# Side-chain swaps in an antibody Fv against Salvia SUMO

The target is the small ubiquitin-related modifier (SUMO) from Salvia.

Target sequence (residues named without a prefix): MGESTTADQRKVAISIKSQDGDKMFFRVARDKKIQELLKIYCKGKNYLYREVSFIHNGDRIQPNQTLFQLGIEDGDEIAAMQHQSGGGNLSAFA

Starting Fv (heavy chain H: and light chain L:, each numbered sequentially): VH: QVQLVQSGAEVKKPGASVKVSCKASGYTSTHVLIHWVRQAPGQGLEWMGWILPMRGTTNYAQKVQGRVTMTADTSTSTAYMDLRSLRSDDTAVYYCARSTPYGGYGVWGQGTTVTVSS VL: DIVMTQTPLSLSVTPGQPASISCKSSQSLVDFDGDIALYWYLQKPGQPPQLLIYEASNRESGVPDRFSGSGSGTDFTLKISRVEAEDVGIYYCMQHLYFTMTFGQGTKVEIK

Predicted complex (target, then binder):
């Protein structure tokens, strides 16, 4: 009875929100390892990946897990917590 | 087969509220967004927002932000759209629609006509 | 905001002839996985919209093979190889790249 998430939908639509309130939106397969998404987010924001912590439901994200393994659902928001070292933008990525 | 069955037509005066229901029958899931889309007479389709019934989370179109509340009762597989402070330009057919595994919205309710007139 | 622009807005077709509808988006509809979040609907008179094409080019189950979708990025086309009387209605493209739906203005298809 009822549909499972693995049988029901192969994609989720989520957002990643930086500390300044800016959001990036993604539509992505549930079986994608989240690290790939997080690195692309950082590249898009001109952040250093190693300086950002990502939080979902109060827990730090384990980057080698899939969105499904992390329990990420449609409409979920991931918080990006930047460890700020200065006021400048950096063009590097991890 | 999943079907979405909506509540019946409503006639309202300006300033009133309307609450439209959308009941899923047959096989269903609470992990699926329910979208609300309206269509004014002779006009195109306008997205109003969505709700994720399992969590109660919502996202509203900017045009209706502040006047709309979407809720769901998972025990009855029913989603609701409550639109307040009605104006004559809220006259429309209101549809609910759900996603499919492919991301296309192929399951639509039959529509609920809401007429706002003095 | 993603803007969806359809052309033409109205199309009068002799039965048995082809029809072609264009849809352009203000930004790419390619998602993170490389799939295209573009959908085509037909709304027959007095009915809710019915899904014809998902992800730009895939026919929904039960949709006749005279319907085909193509395109990528920002430019998309719905083709009807031989228009039949039952194909009358308003055709919409719709983007669903993120959490929102945005519809084109619609293309009314009539038989002449």
């Amino acid at each position: 009875m009822g549909e499972s998430t693995t049988a029901d939908q192969r994609k989720v639509a989520i957002s990643i929100k930086s500390q300044d309130g800016d959001k990036m939106f993604f539509r992505v397969a549930r079986d994608k390892k989240i690290q790939e998404l997080l690195k692309i987010y950082c590249k898009g924001k001109n952040y250093l990946y190693r300086e950002v912590s990502f939080i979902h439901n109060g827990d730090r994200i384990q980057p080698n897990q899939t969105l499904f393994q992390l329990g990420i659902e449609d409409g979920d928001e991931i918080a990006a917590m930047q460890h700020q070292s200065g006021g400048g933008n950096l063009s590097a990525f991890a | 087969q999943v079907q979405l069955v909506q509540s019946g037509a409503e006639v309202k005066k300006p300033g009133a509220s309307v609450k439209v229901s959308c009941k899923a029958s047959g096989y269903t899931s609470t992990h699926v967004l329910i979208h609300w889309v309206r269509q004014a007479p002779g006009q195109g389709l306008e997205w109003m927002g969505w709700i994720l019934p399992m969590r109660g989370t919502t996202n509203y179109a900017q045009k209706v932000q502040g006047r709309v509340t979407m809720t769901a009762d998972t025990s009855t597989s029913t989603a609701y759209m409550d639109l307040r402070s009605l104006r004559s330009d809220d006259t429309a057919v209101y549809y609910c629609a759900r996603s499919t595994p492919y991301g296309g919205y192929g399951v639509w309710g039959q529509g609920t006509t809401v007429t706002v007139s003095s | 905001d993603i803007v969806m622009t359809q052309t033409p807005l109205s199309l009068s077709v002799t039965p048995g002839q082809p029809a072609s509808i264009s849809c352009k988006s203000s930004q790419s509809l390619v998602d993170f996985d490389g799939d295209i979040a573009l959908y085509w609907y037909l709304q027959k008179p007095g009915q809710p919209p019915q899904l014809l094409i998902y992800e730009a080019s895939n026919r929904e189950s039960g949709v006749p093979d005279r319907f085909s979708g193509s395109g990528s990025g920002t430019d998309f086309t719905l083709k009807i190889s031989r228009v039949e009387a039952e194909d009358v209605g308003i055709y919409y493209c719709m983007q669903h790249l993120y959490f929102t739906m945005t519809f084109g203005q619609g293309t009314k298809v009539e038989i002449k």

All structures and effects described here come from computation, and none was measured in an experiment.

1. The first variant swaps L to D at position H:33, where the CDR-H1 leucine rests against D74. It is expected to be a weaker binder, so the starting Fv remains the working design. No reliable pose emerges, but a carboxylate beside D74 would probably replace packing with charge repulsion.

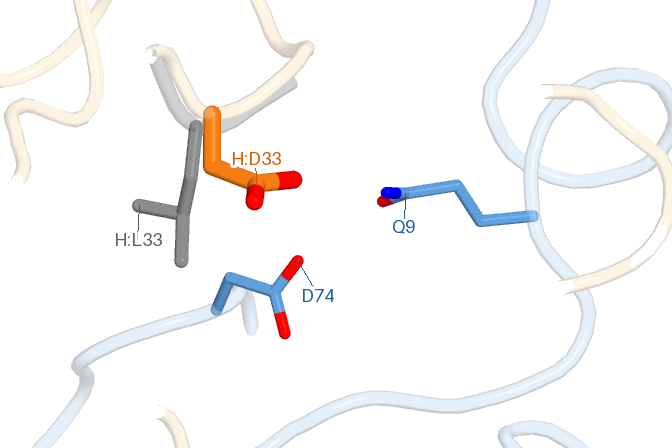
L to D at position H:33, overlaid on the earlier pose, with the old side chain gray, the new one orange and target residues Q9 and D74 blue. Here and below, any dashes link polar atoms that lie close in one sampled model; the discussion ignores those that don't recur across predictions.

2. In CDR-L1, L:D35 forms salt bridges with R10 and K11. Swapping D to F at position L:35 is expected to give a weaker binder, and the aspartate stays. The variant cannot be placed with confidence, plausibly because a neutral ring cannot pair with these positive charges.

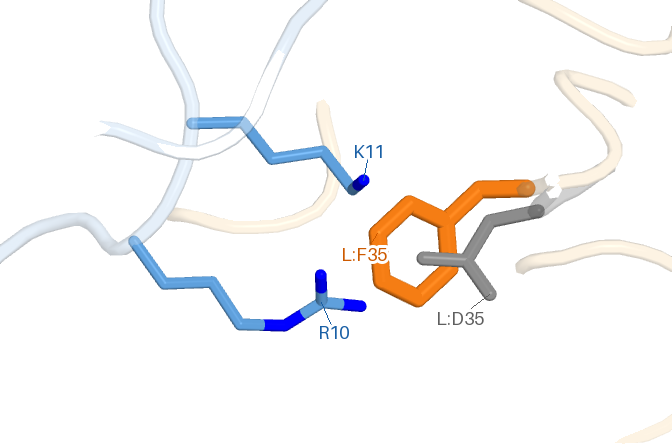
D to F at position L:35, overlaid on the earlier pose beside R10 and K11.

3. Next comes Y to L at position H:105, a CDR-H3 site with no lasting target contact. A much stronger binder is expected, and this becomes the working design. The leucine makes no lasting contact either, although H:W50 now packs against D74. The contacts hardly explain so large a gain, which may arise indirectly through loop shape.

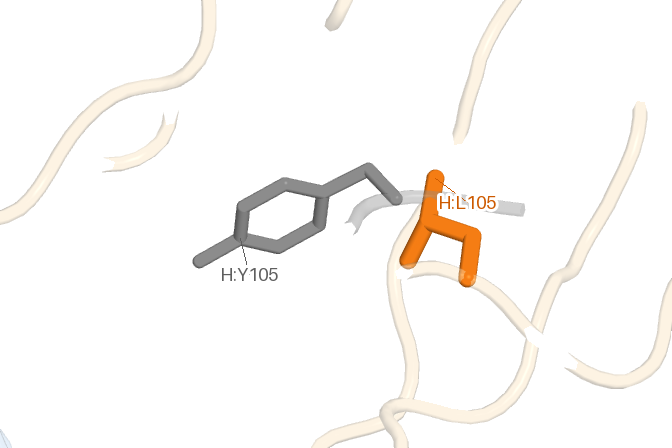
Y to L at position H:105, with no target residue near enough to draw.

4. The swap F to L at position L:32 replaces a CDR-L1 ring nestled among F26, V28, K32, E36, L37 and I40. The phenylalanine's backbone also hydrogen-bonds to that of R27. This variant is expected to be a much weaker binder and is dropped. Leucine packs against only F26, V28 and I40, and its backbone bonds to K32 instead, suggesting that it is too small to fill the pocket between strand and helix.

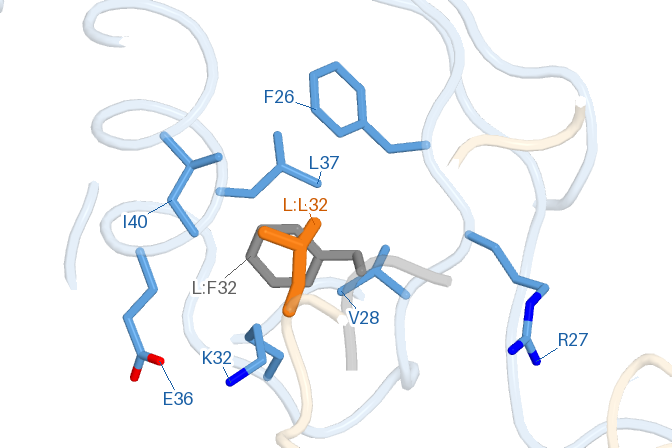
F to L at position L:32, among F26, V28, K32, E36, L37 and I40.

5. In CDR-L3, L:F99 lies against A13, I14, F25 and G75. With F to V at position L:99, expected binding is about the same, and the working design stands. Valine reaches only F25, but H:H31 gains a hydrogen bond to E73, while H:L33 and H:S99 settle against Q9. These gains may offset the lost packing.

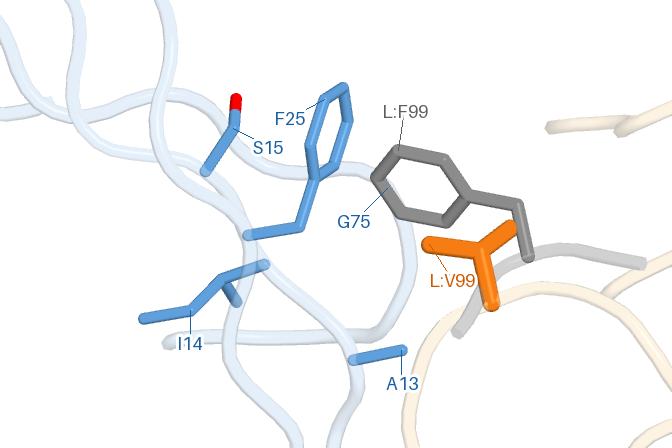
F to V at position L:99, with A13, I14, S15, F25 and G75.

6. This variant swaps M to D at position H:54, a CDR-H2 site without a persistent target contact. It is expected to be an equally good binder, more or less, and is not adopted. Aspartate also finds no partner, which probably explains why the added charge matters little.

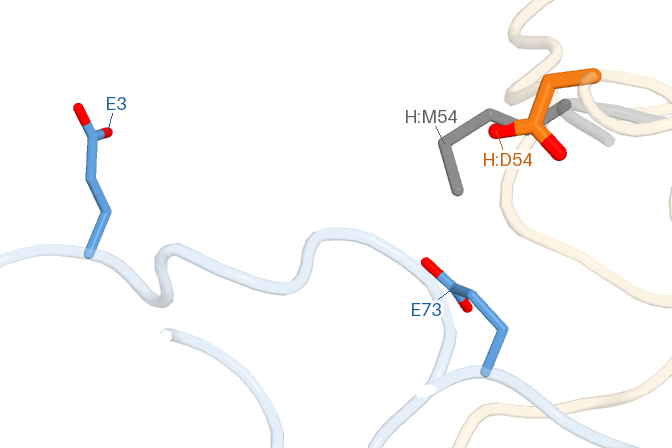
M to D at position H:54, with E3 and E73.

7. L:L97 in CDR-L3 only grazes R27. Swapping L to I at position L:97 leaves predicted binding essentially unchanged, so leucine stays. Isoleucine grazes R27 too, as seems reasonable for a similar side chain at the edge of the interface.

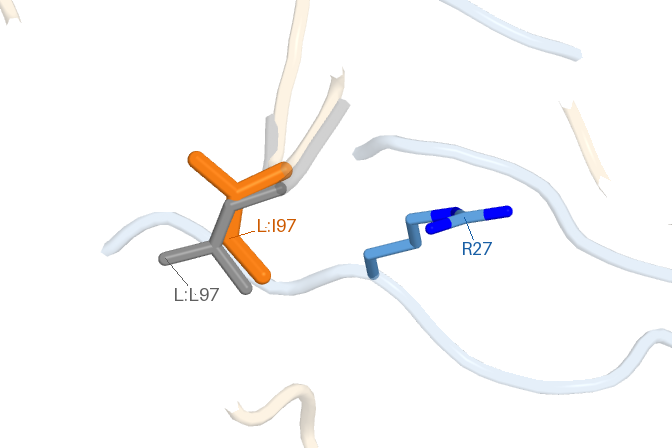
L to I at position L:97, beside R27.

8. Three swaps come together: Y to Q at position L:39, L to E at position L:97 and Y to L at position L:98. The first two original residues brush R27, while L:Y98 packs against F26 and F25. The combination is expected to be a much weaker binder and is set aside. L:Q39 loses touch with the target, L:E97 still only brushes R27, and L:L98 keeps just F25, although H:L33 gains packing against Q9. No single swap can be blamed from this result.

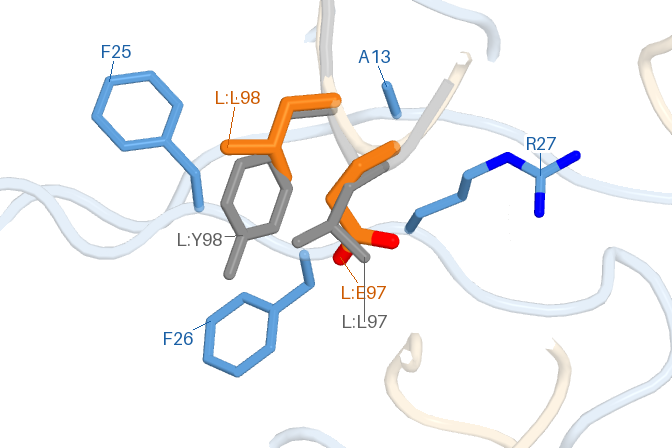
Y to L at position L:98 and L to E at position L:97, with A13, F25, F26 and R27.

9. This variant combines T to P at position H:30, P to E at position H:101 and I to S at position L:36. Of the old residues, only H:P101 in CDR-H3 meets the target, lightly touching Q9, R10 and K11. The result is expected to be a stronger binder, and all three swaps enter the working design. H:E101 packs against R10 and forms a backbone hydrogen bond with K11, while the other two make no steady contact. Elsewhere, H:H31 bonds to E73 and L:E55 pairs with K11, though L:D35 loses its packing against K11. Replacing proline frees a backbone NH, which may help, but the swaps are not tested separately.

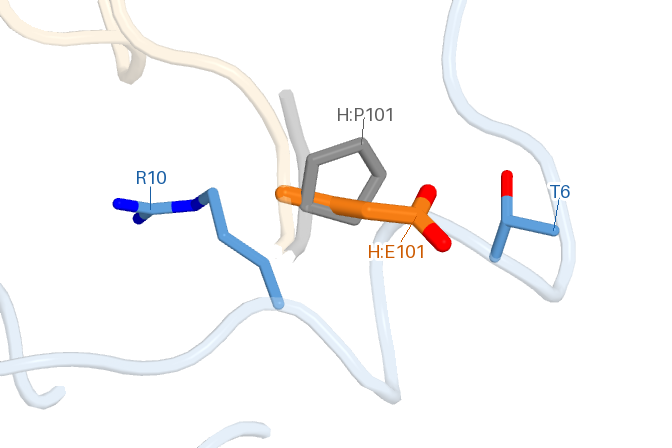
P to E at position H:101, with T6 and R10.

10. The swap L to K at position L:97 revisits the leucine that skims R27. A weaker binder is expected, and leucine is retained. Lysine makes the same faint contact, so the cost may come from placing a positive charge near the arginine.

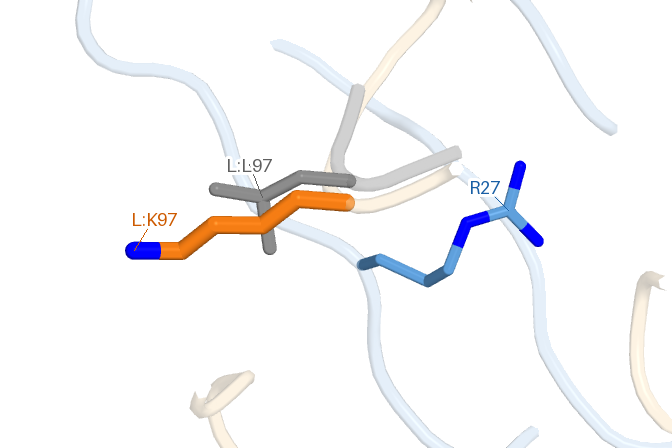
L to K at position L:97, beside R27.

11. Here L to F at position H:52 joins E to I at position H:101 and F to L at position L:99. Beforehand, H:L52 touches E73, H:E101 engages R10 and K11, and L:F99 covers A13, I14, F25 and G75. Expected to be a much weaker binder, the variant is discarded. Both heavy-chain replacements keep their contacts, but L:L99 reaches only A13 and F25. H:H31 also loses its bond to E73, and L:F32 its packing against F26. Since valine is tolerated at L:99, losing that ring is an uncertain explanation.

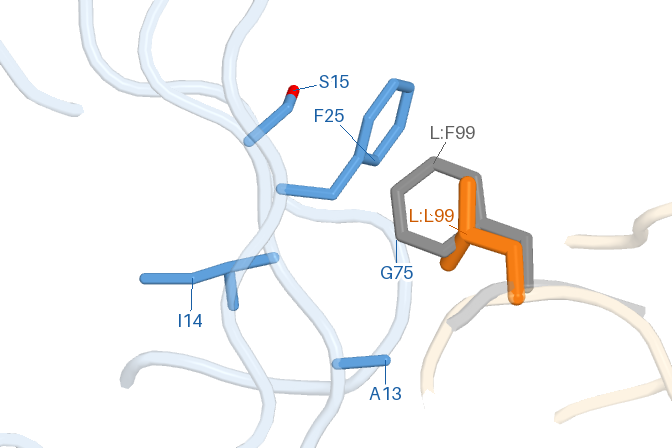
F to L at position L:99, with A13, I14, S15, F25 and G75.

12. Swapping F to P at position L:32 changes the residue that fills the strand-helix pocket and bonds to the R27 backbone. This is expected to make a much weaker binder, so phenylalanine stays. No dependable pose is found. Proline has neither an aromatic ring nor a backbone NH, and probably compromises both packing and loop geometry.

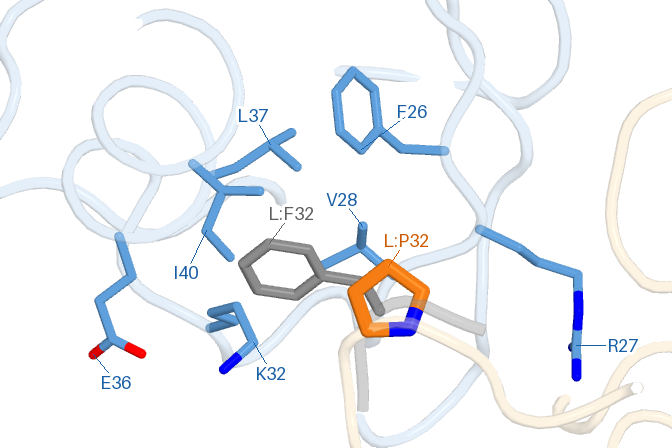
F to P at position L:32, among F26, R27, V28, L37 and I40.

13. H:H31 hydrogen-bonds to E73 and, through its backbone, to R10. With H to A at position H:31, a much weaker binder is expected, and histidine is kept. Alanine merely grazes Q9. H:W50 loses its packing against D74 and H:E101 against R10, while light-chain salt bridges shift toward R10. The histidine may therefore help position its neighbours as well as supply a polar contact.

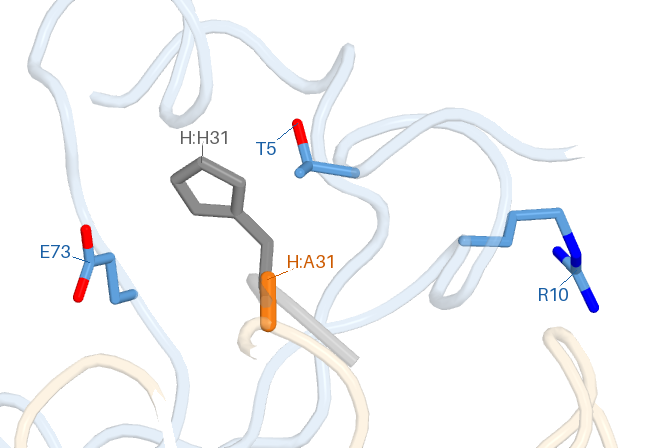
H to A at position H:31, with T5, R10 and E73.

14. The swap D to T at position L:33 alters an aspartate that pairs with K11 and K32, touches V28 and bonds to the A29 backbone. The variant is expected to be a weaker binder and is not kept. Threonine offers only a hydrogen bond to K11, and L:F32 loses contact with K32, though L:Y98 gains packing against R27. Losing the negative charge between two lysines is the likely cost.

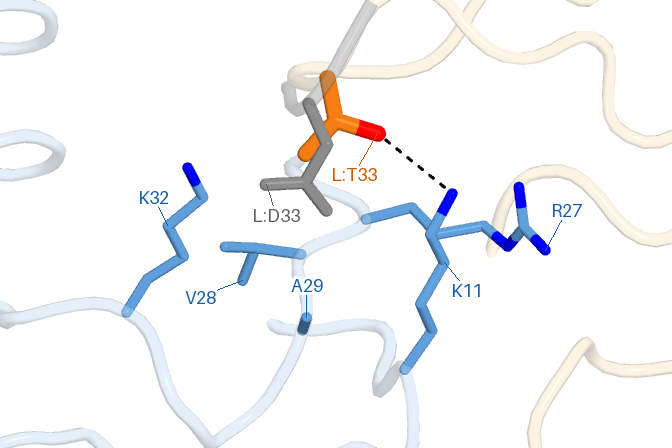
D to T at position L:33, with K11, V28, A29 and K32.

15. This variant unites L to D at position H:33, F to L at position L:32 and D to K at position L:33. The old residues contact D74, the strand-helix pocket and the K11/K32 pair, respectively. A much weaker binder is expected, leaving the working design unchanged. There is no trustworthy pose. The first two swaps are each unfavorable alone, and the new lysine may add repulsion.

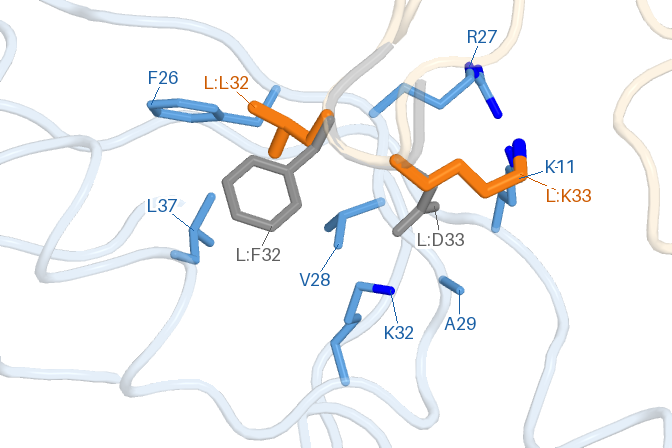
F to L at position L:32 and D to K at position L:33, overlaid on the earlier pose near K11, F26, V28 and K32.

16. L:D35 now forms its salt bridge with K11 alone. Swapping D to W at position L:35 is expected to produce a much weaker binder, so aspartate remains. The pose is uncertain, but as with phenylalanine here, a bulky neutral ring probably suits this charged site poorly.

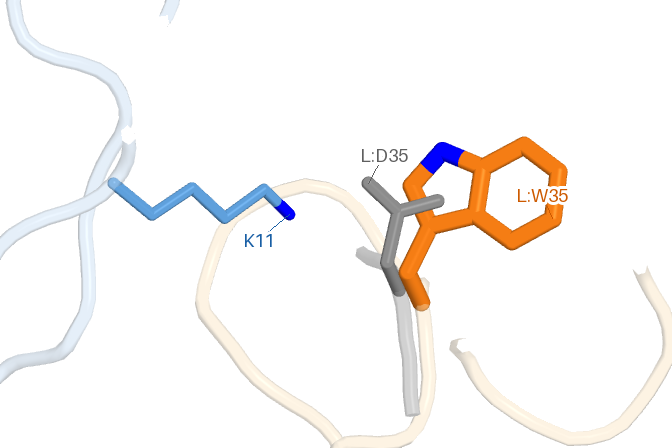
D to W at position L:35, overlaid on the earlier pose beside K11.

17. F to L at position L:32 is tried on the current working design, where the ring occupies the same pocket as before. Again the variant is expected to be a much weaker binder and is dropped. This time no convincing pose emerges, reinforcing the inference that leucine cannot stand in for the ring.

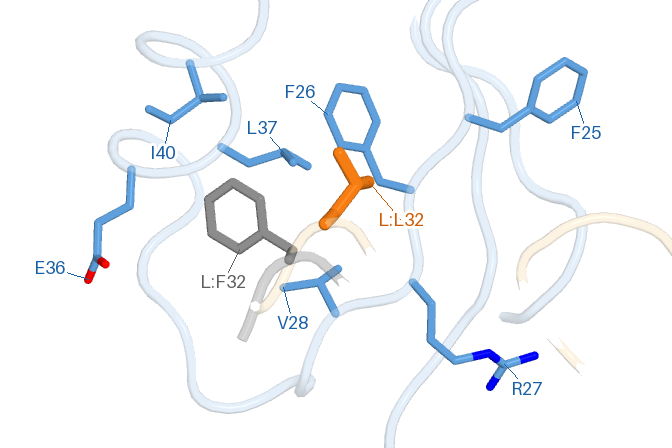
F to L at position L:32, overlaid on the earlier pose among F26, V28, E36, L37 and I40.

18. The swap Y to L at position L:98 now comes alone, replacing the tyrosine that lies against F25 and F26. It is expected to give a stronger binder and joins the working design. Leucine keeps both contacts, and L:D33 gains packing against A29. A compact hydrophobic side chain may fit these rings more comfortably. The loss in variant 8 thus probably reflects the accompanying swaps or the different background.

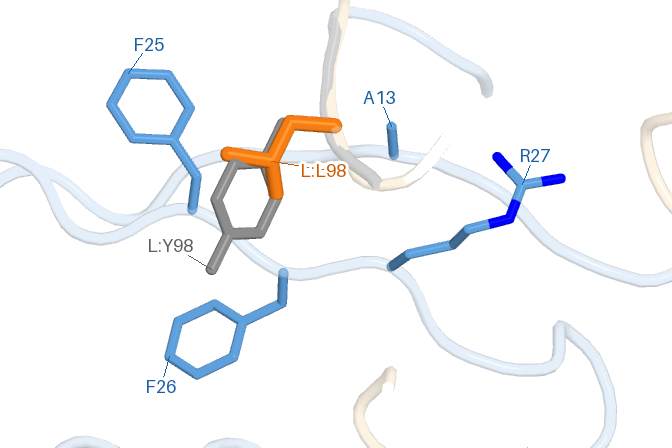
Y to L at position L:98, with A13, F25, F26 and R27.

Variant 18 is the best design overall. Its modelled interface is confident, and it is expected to be a much stronger binder than the start. The new residues it carries are H:P30, H:E101, H:L105, L:S36 and L:L98.

Final Fv: VH: QVQLVQSGAEVKKPGASVKVSCKASGYTSPHVLIHWVRQAPGQGLEWMGWILPMRGTTNYAQKVQGRVTMTADTSTSTAYMDLRSLRSDDTAVYYCARSTEYGGLGVWGQGTTVTVSS VL: DIVMTQTPLSLSVTPGQPASISCKSSQSLVDFDGDSALYWYLQKPGQPPQLLIYEASNRESGVPDRFSGSGSGTDFTLKISRVEAEDVGIYYCMQHLLFTMTFGQGTKVEIK

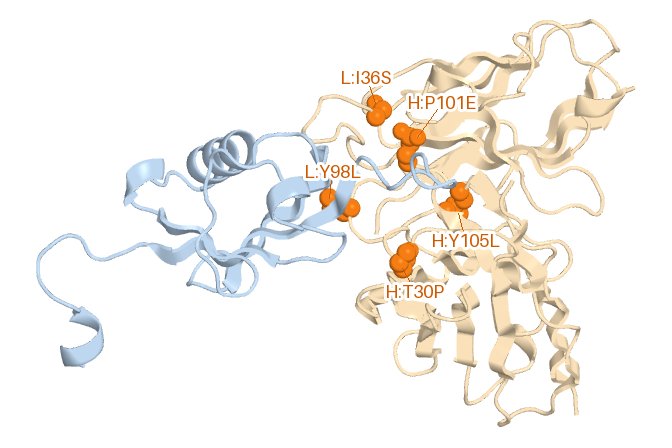
The whole final complex, with the target pale blue, the binder pale orange and side chains that differ from the start as orange spheres.

Against this target, the predictions favor a phenylalanine anchor at L:32 in the pocket between strand and helix, with aspartates at L:33 and L:35 to meet the basic patch around K11 and K32. They prefer leucine to tyrosine at L:98, against F25 and F26, while L:99 tolerates the smaller valine.

On the heavy chain, they favor a hydrogen-bonding histidine at H:31, a nonpolar leucine at H:33 and leucine at H:105, despite its lack of direct contact. Glutamate at H:101, alongside R10, is favored as part of a set with H:P30 and L:S36.

The changes to avoid, by these predictions, are removing the L:32 ring, shrinking H:31 to alanine, neutralizing L:33 or L:35, and bringing like charges together, as with an acid at H:33 or lysine at L:97.